# Mutating a nanobody against a Fusobacterium IrrE N-terminal-like domain-containing protein

Target: MVNFIKIKKLVKKLKKKYNTDNPLKIAEKMNFILKYEDLGDVVGYYKICLRKTYIVLNQKLSYEGILLATAHEICHAIEHKSQVTRFMSSYFFPKNSIYELEADLFALEFLGKDFYIENIEEVGIAQKRFQELENIINEFYEE

Starting nanobody, numbered sequentially along the chain: QVQLQESGGGLVQPGGSLRLSCAASGTTDSLDFMGWYRQAPGKERELVASIDREPIAIYAESVEGRFTISRDNVKNTLYLQMNSLKPEDTAMYYCRDQKSKSWGQGTQVTVSS

Predicted complex (target, then binder):
């Protein structure tokens, strides 16, 4: 069960703690190493290698995709740490897992709905997935 | 409108160095995230380095440690210092302002004996 209040509070806390809305700067301040690679159809992933933490981003991403993927992987590093540590990488999370849903919801809250709507094709998220995220948010504020 | 003009390409031997420049003009008050892309014949255009205003630089694994991206916000100019060049680096190199989605016309880099 996804807890949107927890996600919303976490996003607010991170932006205030690091005094920035820029997920790239937050990743740097968390001592993450950002890299581009050819990942085929994979947008990005978080991995731990030799006690260093990497966020690996697909070279084919747009700017908006880079921001979204970075925010998504930050969520794994903070909220899914034990699961990531078990596999040494977020790459192995099933696409339909609750961990991926939480990371997508975190990224949506972090970057804002208008960012997604204005850049939906460039961020590489499926329209169906975006609708799912929006429904979760709307249901939270409705009875 | 942002206009981008690349320069500094050329023919160089393996192991050599080049420094690319990208001069931005026009409405330059929002050059927040800029990048260097390259495209070899028959391949897709790929992002090799990017830099934002902080600045935070991000590199492709294939160029890590050899290329250095930098920017001069007074001159609105983006640079790519390319050292230890390999034949695999042969490509047309393009500057891009990610926010306006503007491209330069490109500058050819050829690494050959």
């Amino acid at each position: 069960m996804v807890n949107f209040i927890k996600i919303k509070k976490l996003v607010k806390k991170l932006k205030k703690k690091y005094n920035t809305d820029n997920p790239l700067k937050i990743a740097e301040k968390m001592n993450f190493i950002l890299k581009y690679e050819d990942l085929g159809d994979v947008v990005g992933y978080y991995k731990i290698c030799l006690r260093k933490t990497y966020i690996v981003l697909n070279q084919k991403l747009s700017y908006e995709g880079i921001l979204l993927a970075t925010a998504h992987e930050i969520c794994h590093a903070i909220e899914h740490k034990s699961q990531v540590t078990r596999f040494m990488s977020s790459y192995f999370f099933p696409k339909n897992s609750i961990y991926e849903l939480e990371a997508d919801l975190f990224a949506l809250e972090f970057l804002g709905k208008d960012f997604y709507i204005e850049n939906i094709e460039e961020v590489g998220i499926a329209q169906k997935r975006f609708q799912e995220l929006e429904n979760i948010i709307n249901e939270f504020y409705e009875e | 409108q942002v206009q981008l003009q690349e320069s500094g390409g050329g023919l160089v031997q393996p192991g050599g160095s080049l420094r690319l420049s990208c001069a931005a003009s026009g409405t330059t008050d929002s050059l927040d995230f800029m990048g260097w892309y390259r495209q070899a014949p028959g391949k897709e255009r790929e992002l090799v380095a990017s830099i934002d205003r902080e600045p935070i630089a991000i590199y492709a694994e294939s160029v890590e440690g050899r290329f250095t991206i930098s920017r001069d916000n007074v001159k609105n100019t983006l640079y790519l210092q390319m050292n230890s060049l390999k034949p695999e680096d042969t490509a047309m190199y393009y500057c891009r302002d990610q926010k306006s989605k503007s491209w330069g016309q490109g500058t050819q880099v050829t690494v050959s004996s």

All structures and binding effects here are computed estimates that only experiments could confirm.

## Step 1: D52E+E54Q+I56Y

In the binder's CDR2, Asp52 hydrogen-bonded to target Asn22, Glu54 formed a salt bridge with target Lys25, and Ile56 lay against target Leu24, Lys25 and Glu28. With these mutations, the binder was predicted to bind far less tightly, and no reliable complex emerged. A longer acid, a lost charge and a bulky ring arrived together, so any could have contributed.

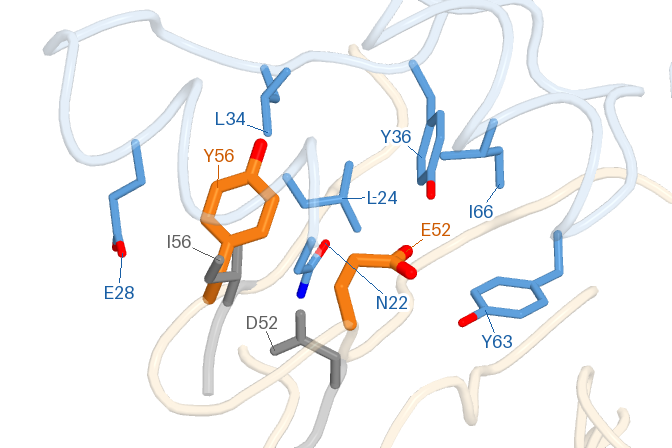
I56Y and D52E overlaid on the earlier pose near target Asn22, Leu24 and Glu28, with old side chains gray, new ones orange and target residues blue. The close-ups each come from a single predicted structure, whose polar contacts are dashed; only those that persist from model to model count as bonds in the text.

## Step 2: S50P+I56L+Y59F

Besides Ile56, this step changed two CDR2 residues that held target Tyr36: Ser50 by packing and a hydrogen bond, Tyr59 by a backbone-to-backbone hydrogen bond. The predicted effect on binding was strongly negative, leaving the binder's placement uncertain. Proline lacks serine's hydroxyl and constrains the backbone, making it a plausible but unproven cause.

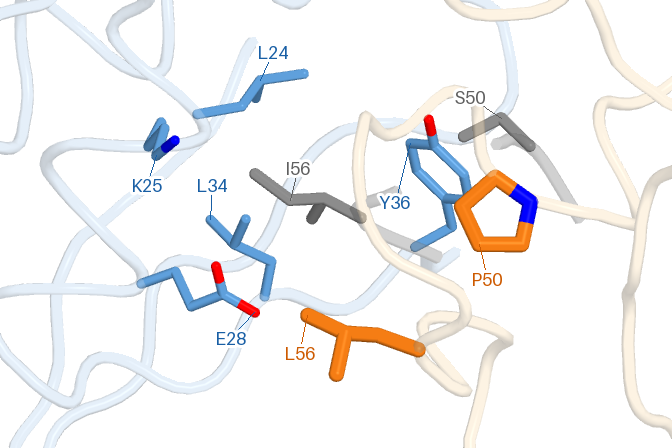
I56L and S50P overlaid on the earlier pose near target Leu24, Lys25 and Tyr36.

## Step 3: S50A+I56Y+Y59F

The same three binder positions changed, two contacting target Tyr36 and one beside the helix carrying target Leu24. Compared with the working design, the variant produced much looser predicted binding and no trustworthy pose. Alanine may have cost a hydrogen bond, or tyrosine may have crowded the helix.

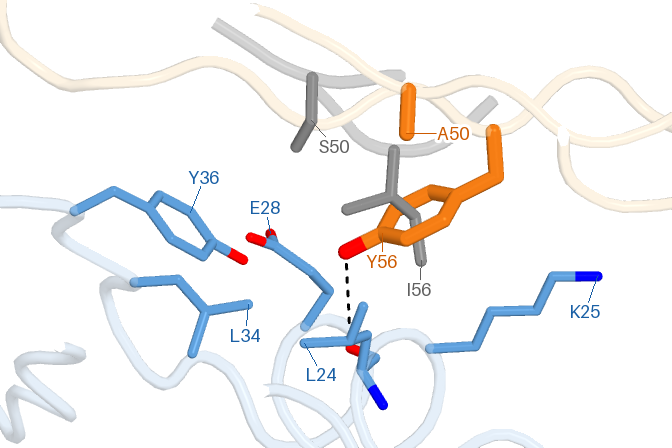
I56Y and S50A near target Leu24, Glu28 and Tyr36.

## Step 4: S50D

Here only binder Ser50, the hydrogen-bond partner of target Tyr36, changed. Once aspartate was introduced, the nanobody became a far weaker binder in the prediction, with no dependable pose. This close-fitting site probably could not accommodate a larger group whose charge needs water or a countercharge.

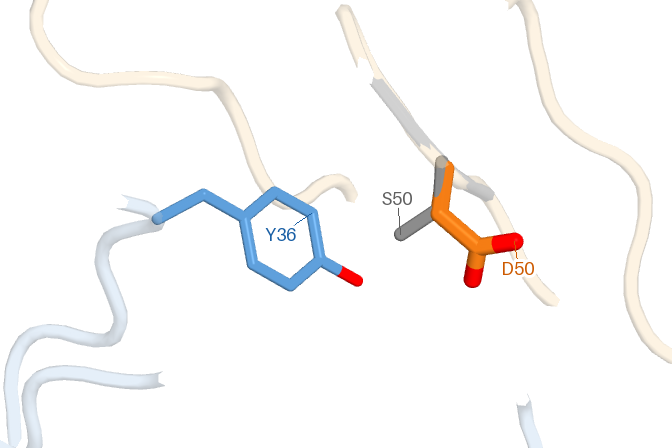
S50D overlaid on the earlier pose beside target Tyr36.

## Step 5: I58V+Y59R+K101L

Binder Ile58 in CDR2 nestled against target Leu24 and the strand residues Leu34, Lys35 and Tyr36. Its neighbor Tyr59 bonded to that strand's backbone, while Lys101 in CDR3 formed a salt bridge with target Glu122. Relative to the working design, the variant was predicted to bind far worse and could not be placed reliably. Reduced packing and a lost charge pair were both possible causes.

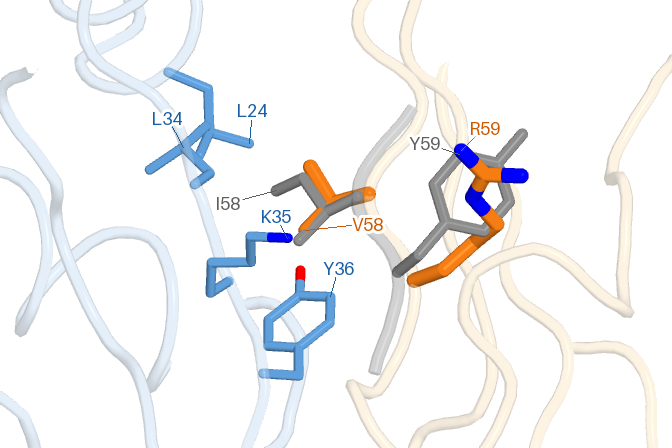
I58V and Y59R near target Leu24, Leu34, Lys35 and Tyr36.

## Step 6: K99P

Binder Lys99, in CDR3, had no lasting contact with the target. The change seemed to do essentially nothing to predicted binding, and it was not kept. Proline made no lasting contact either. The salt bridge from binder Glu61 to target Lys35 disappeared, suggesting that it was dispensable.

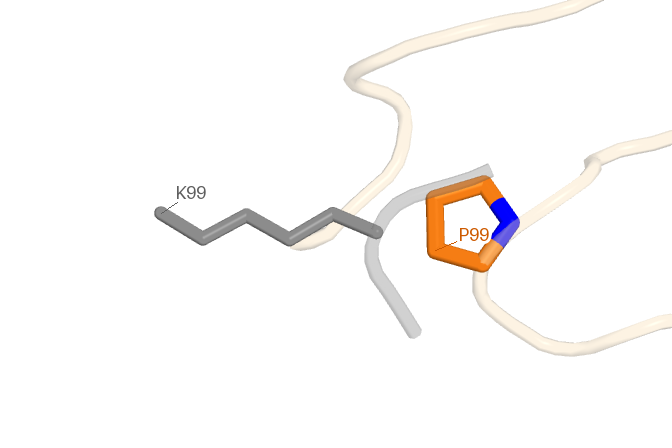
K99P, with no target residue near enough to be drawn.

## Step 7: F33T

Binder Phe33, in CDR1, rested against target Leu24, Tyr63 and Ile66. With F33T, the binder was expected to bind much less tightly, and its position became uncertain. Small, polar threonine presumably could not cover the hydrophobic surface that the ring had spanned.

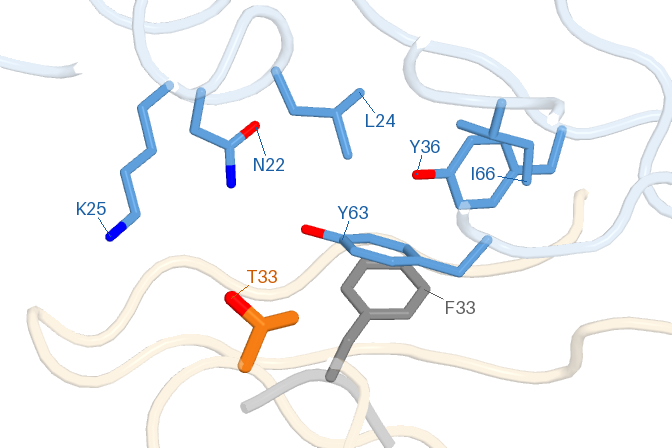
F33T near target Leu24, Tyr63 and Ile66.

## Step 8: I56V

Binder Ile56, which touched target Leu24, Lys25 and Glu28, was shortened by one carbon. The predicted effect on binding was positive, and this became the working design.

Val56 still met target Leu24 and Lys25, though not Glu28 in this model. Binder Glu54 lost its salt bridge to target Lys25 but still lay against it, and now hydrogen-bonded to target Asn22. A smaller branched side chain may have let the loop sit more comfortably against the helix, although the contacts alone did not explain the gain.

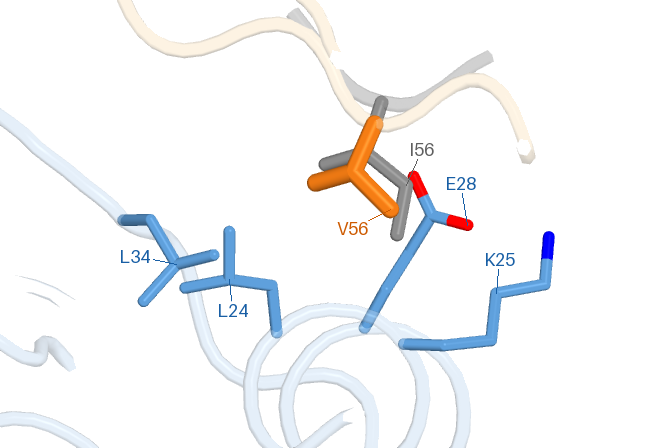
I56V near target Leu24, Lys25, Glu28 and Leu34.

## Step 9: S50F

An aromatic ring replaced binder Ser50, which was hydrogen-bonded to target Tyr36. Compared with the working design, now carrying Val56, this produced far looser predicted binding without a credible pose. Phenylalanine removed the hydroxyl and probably needed more room than the site offered. Together with S50D, it argued for a small, neutral residue.

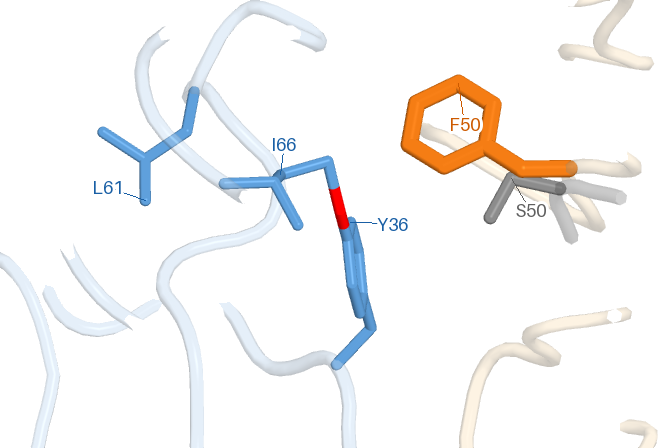
S50F near target Tyr36, Leu61 and Ile66.

## Step 10: I58F

Binder Ile58 bridged target Leu24 and the strand from Leu34 to Tyr36. Once phenylalanine was introduced, the nanobody became a much weaker predicted binder with no well-defined placement. Both residues are hydrophobic, so the likely problem was fitting a broad, rigid ring between helix and strand.

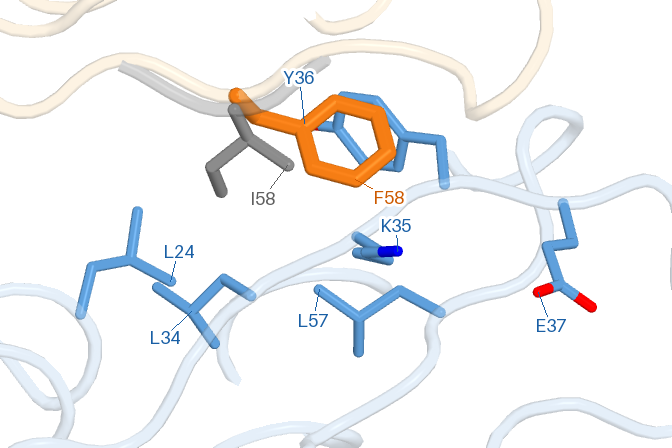
I58F overlaid on the earlier pose near target Leu24, Leu34, Lys35 and Tyr36.

## Step 11: S50W+D52T+V56N

Binder Ser50, Asp52 and Val56 contacted target Tyr36, Asn22 and the Leu24–Lys25 pair, respectively. Relative to the working design, the variant was computed to bind far worse, and no convincing complex formed. Tryptophan probably crowded position 50, as phenylalanine seemed to, though polar asparagine beside target Leu24 or the loss of the aspartate could also have mattered.

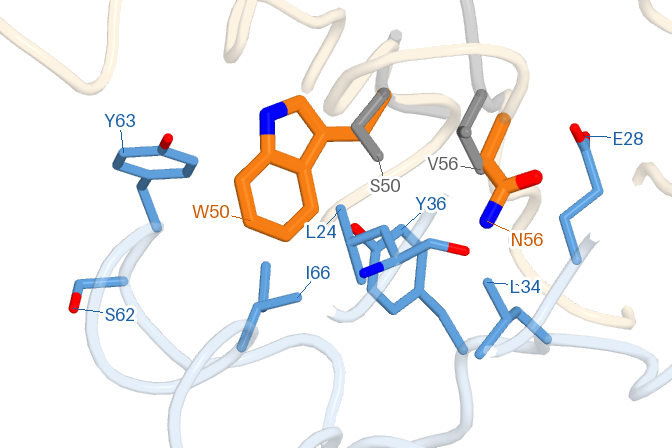
V56N and S50W overlaid on the earlier pose near target Leu24, Glu28 and Tyr36.

## Step 12: S50T+D52L+V56L

The same binder trio, holding target Tyr36, Asn22, Leu24 and Lys25, received different replacements. The change seemed to hurt predicted binding badly, leaving the pose unresolved. Threonine kept a hydroxyl, but Leu52 could not supply the side-chain hydrogen bond to target Asn22, and all three positions gained bulk. Their effects could not be separated.

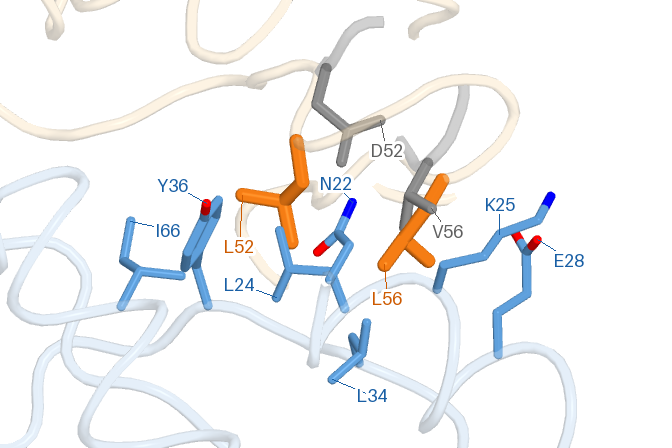
V56L and D52L overlaid on the earlier pose near target Asn22, Leu24 and Lys25.

## Step 13: D52S+E54Y+I58V

Binder Asp52 and Glu54 both hydrogen-bonded to target Asn22, with Glu54 also touching target Lys25, while Ile58 lay between the target's helix and strand. With these mutations, the binder appeared in the prediction to bind far less tightly, and its location was unclear. Removing both acids may have undone the hold on target Asn22, although the smaller Val58 was also a suspect.

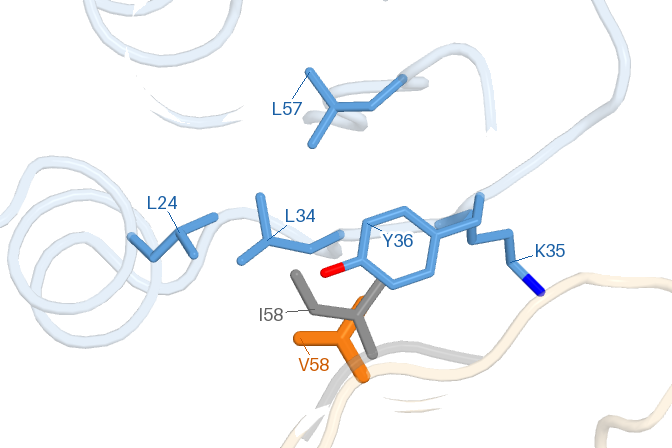
I58V near target Leu24, Leu34, Lys35 and Tyr36.

## Step 14: D52V

Binder Asp52, hydrogen-bonded to target Asn22, was changed alone. The predicted effect on binding was negative. The binder adopted a different pose, with Val52 against target Tyr36. Valine's side chain cannot hydrogen-bond, so the shift suggested that aspartate had helped set the binder's orientation.

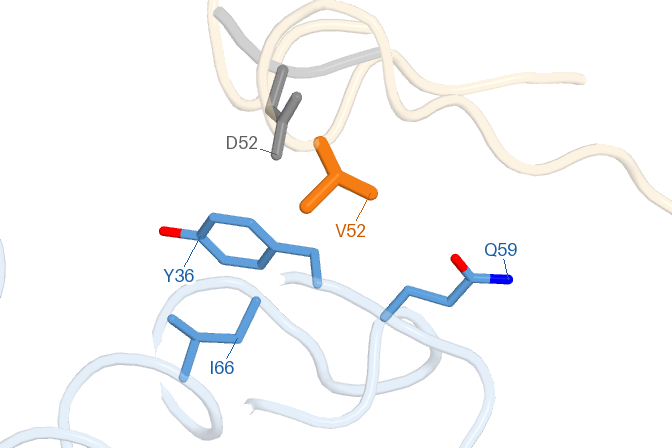
D52V near target Tyr36, Gln59 and Ile66, with the old binder overlaid on the new pose.

## Step 15: D52E

This mutation kept the charge of binder Asp52, the partner of target Asn22, and added one methylene. Compared with the working design, it produced much looser predicted binding and no reliable pose. Charge alone was apparently insufficient, and the carboxylate probably had to sit at aspartate's shorter reach. This mutation might by itself have accounted for step 1.

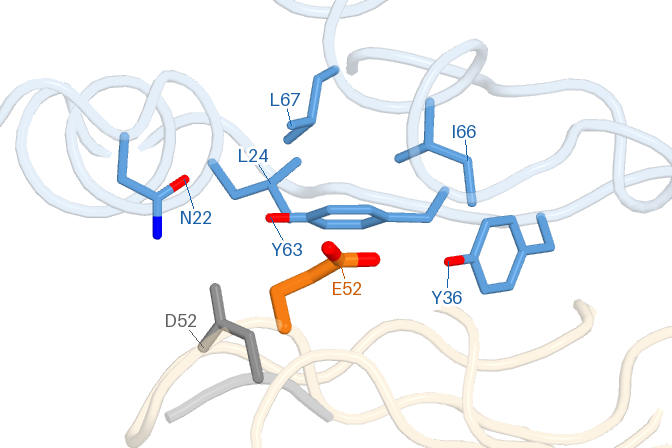
D52E overlaid on the earlier pose near target Asn22, Leu24 and Tyr36.

## Step 16: D32L+Y59M+K99P

Binder Asp32 in CDR1 and Lys99 in CDR3 had no persistent target contacts, and Tyr59 paired its backbone with that of target Tyr36. Once these mutations were introduced, the nanobody became a tighter predicted binder, and all three joined Val56 in the working design.

Leu32 and Pro99 both settled against target Tyr63, while Met59 retained the backbone hydrogen bond, which requires no particular side chain. Replacing two charged residues with nonpolar ones plausibly covered more of the target's ring. K99P alone had been neutral in an earlier background, however, and no single mutation could be credited.

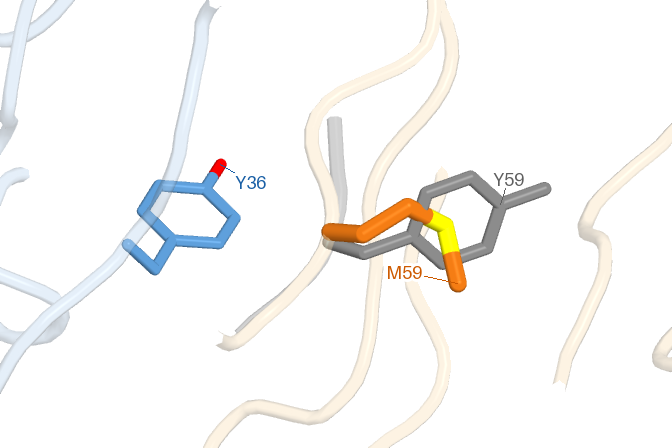
Y59M beside target Tyr36.

## Step 17: E54A+I58L+Q98P

Binder Glu54 contacted target Asn22 and Lys25, Ile58 fitted against target Leu24 and the neighboring strand, and Gln98 in CDR3 only grazed target Tyr36 and Ile66. Relative to the working design, the variant was predicted to bind far worse, with no credible placement. A lost hydrogen bond, altered branching at position 58 or a stiffened CDR3 could each have been responsible.

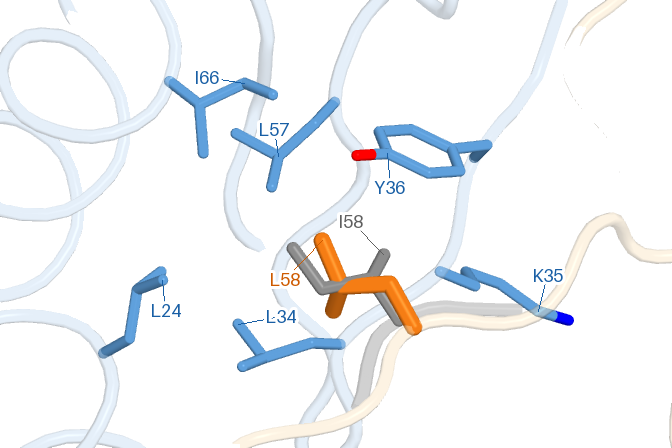
I58L overlaid on the earlier pose near target Leu24, Leu34, Lys35 and Tyr36.

## The final design

The best design came from step 16 and carried D32L+I56V+Y59M+K99P. It was predicted to bind better than the start, through a confidently modelled interface. In this model, binder Val56 also touched target Glu28, and framework Glu64 formed a salt bridge with target Lys35.

Final sequence: QVQLQESGGGLVQPGGSLRLSCAASGTTDSLLFMGWYRQAPGKERELVASIDREPVAIMAESVEGRFTISRDNVKNTLYLQMNSLKPEDTAMYYCRDQPSKSWGQGTQVTVSS

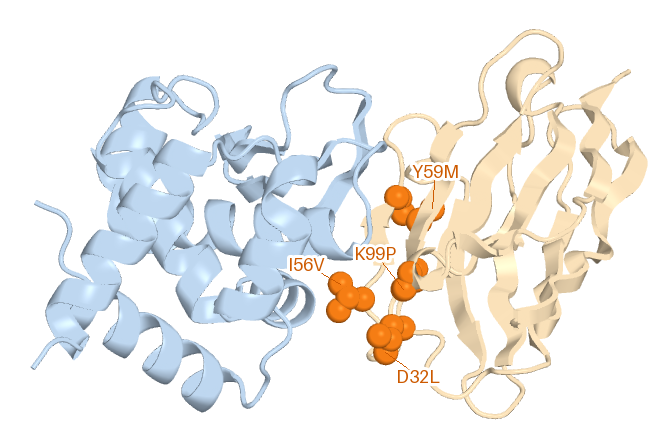
The final complex, with the target pale blue, the binder pale orange and side chains differing from the start as orange spheres.

## What this target wants from a binder

The predictions favored a close fit around target Leu24 and Tyr36. On the binder, that meant a large hydrophobic ring at position 33, small neutral serine at 50, short acidic aspartate at 52, compact valine at 56 and isoleucine at 58. Glu54 also contacted target Asn22 and Lys25, but was never changed alone.

Binder positions 59 and 61 held target Tyr36 through their backbones, and methionine was tolerated at 59. Nonpolar residues at 32 and 99, beside target Tyr63, were favored as a set with Met59.

The predictions argued against charge or bulk at binder position 50, a longer acid or valine at 52, phenylalanine at 58, and a small polar residue at 33. Near this tightly fitted core, even one extra carbon could sharply reduce predicted binding.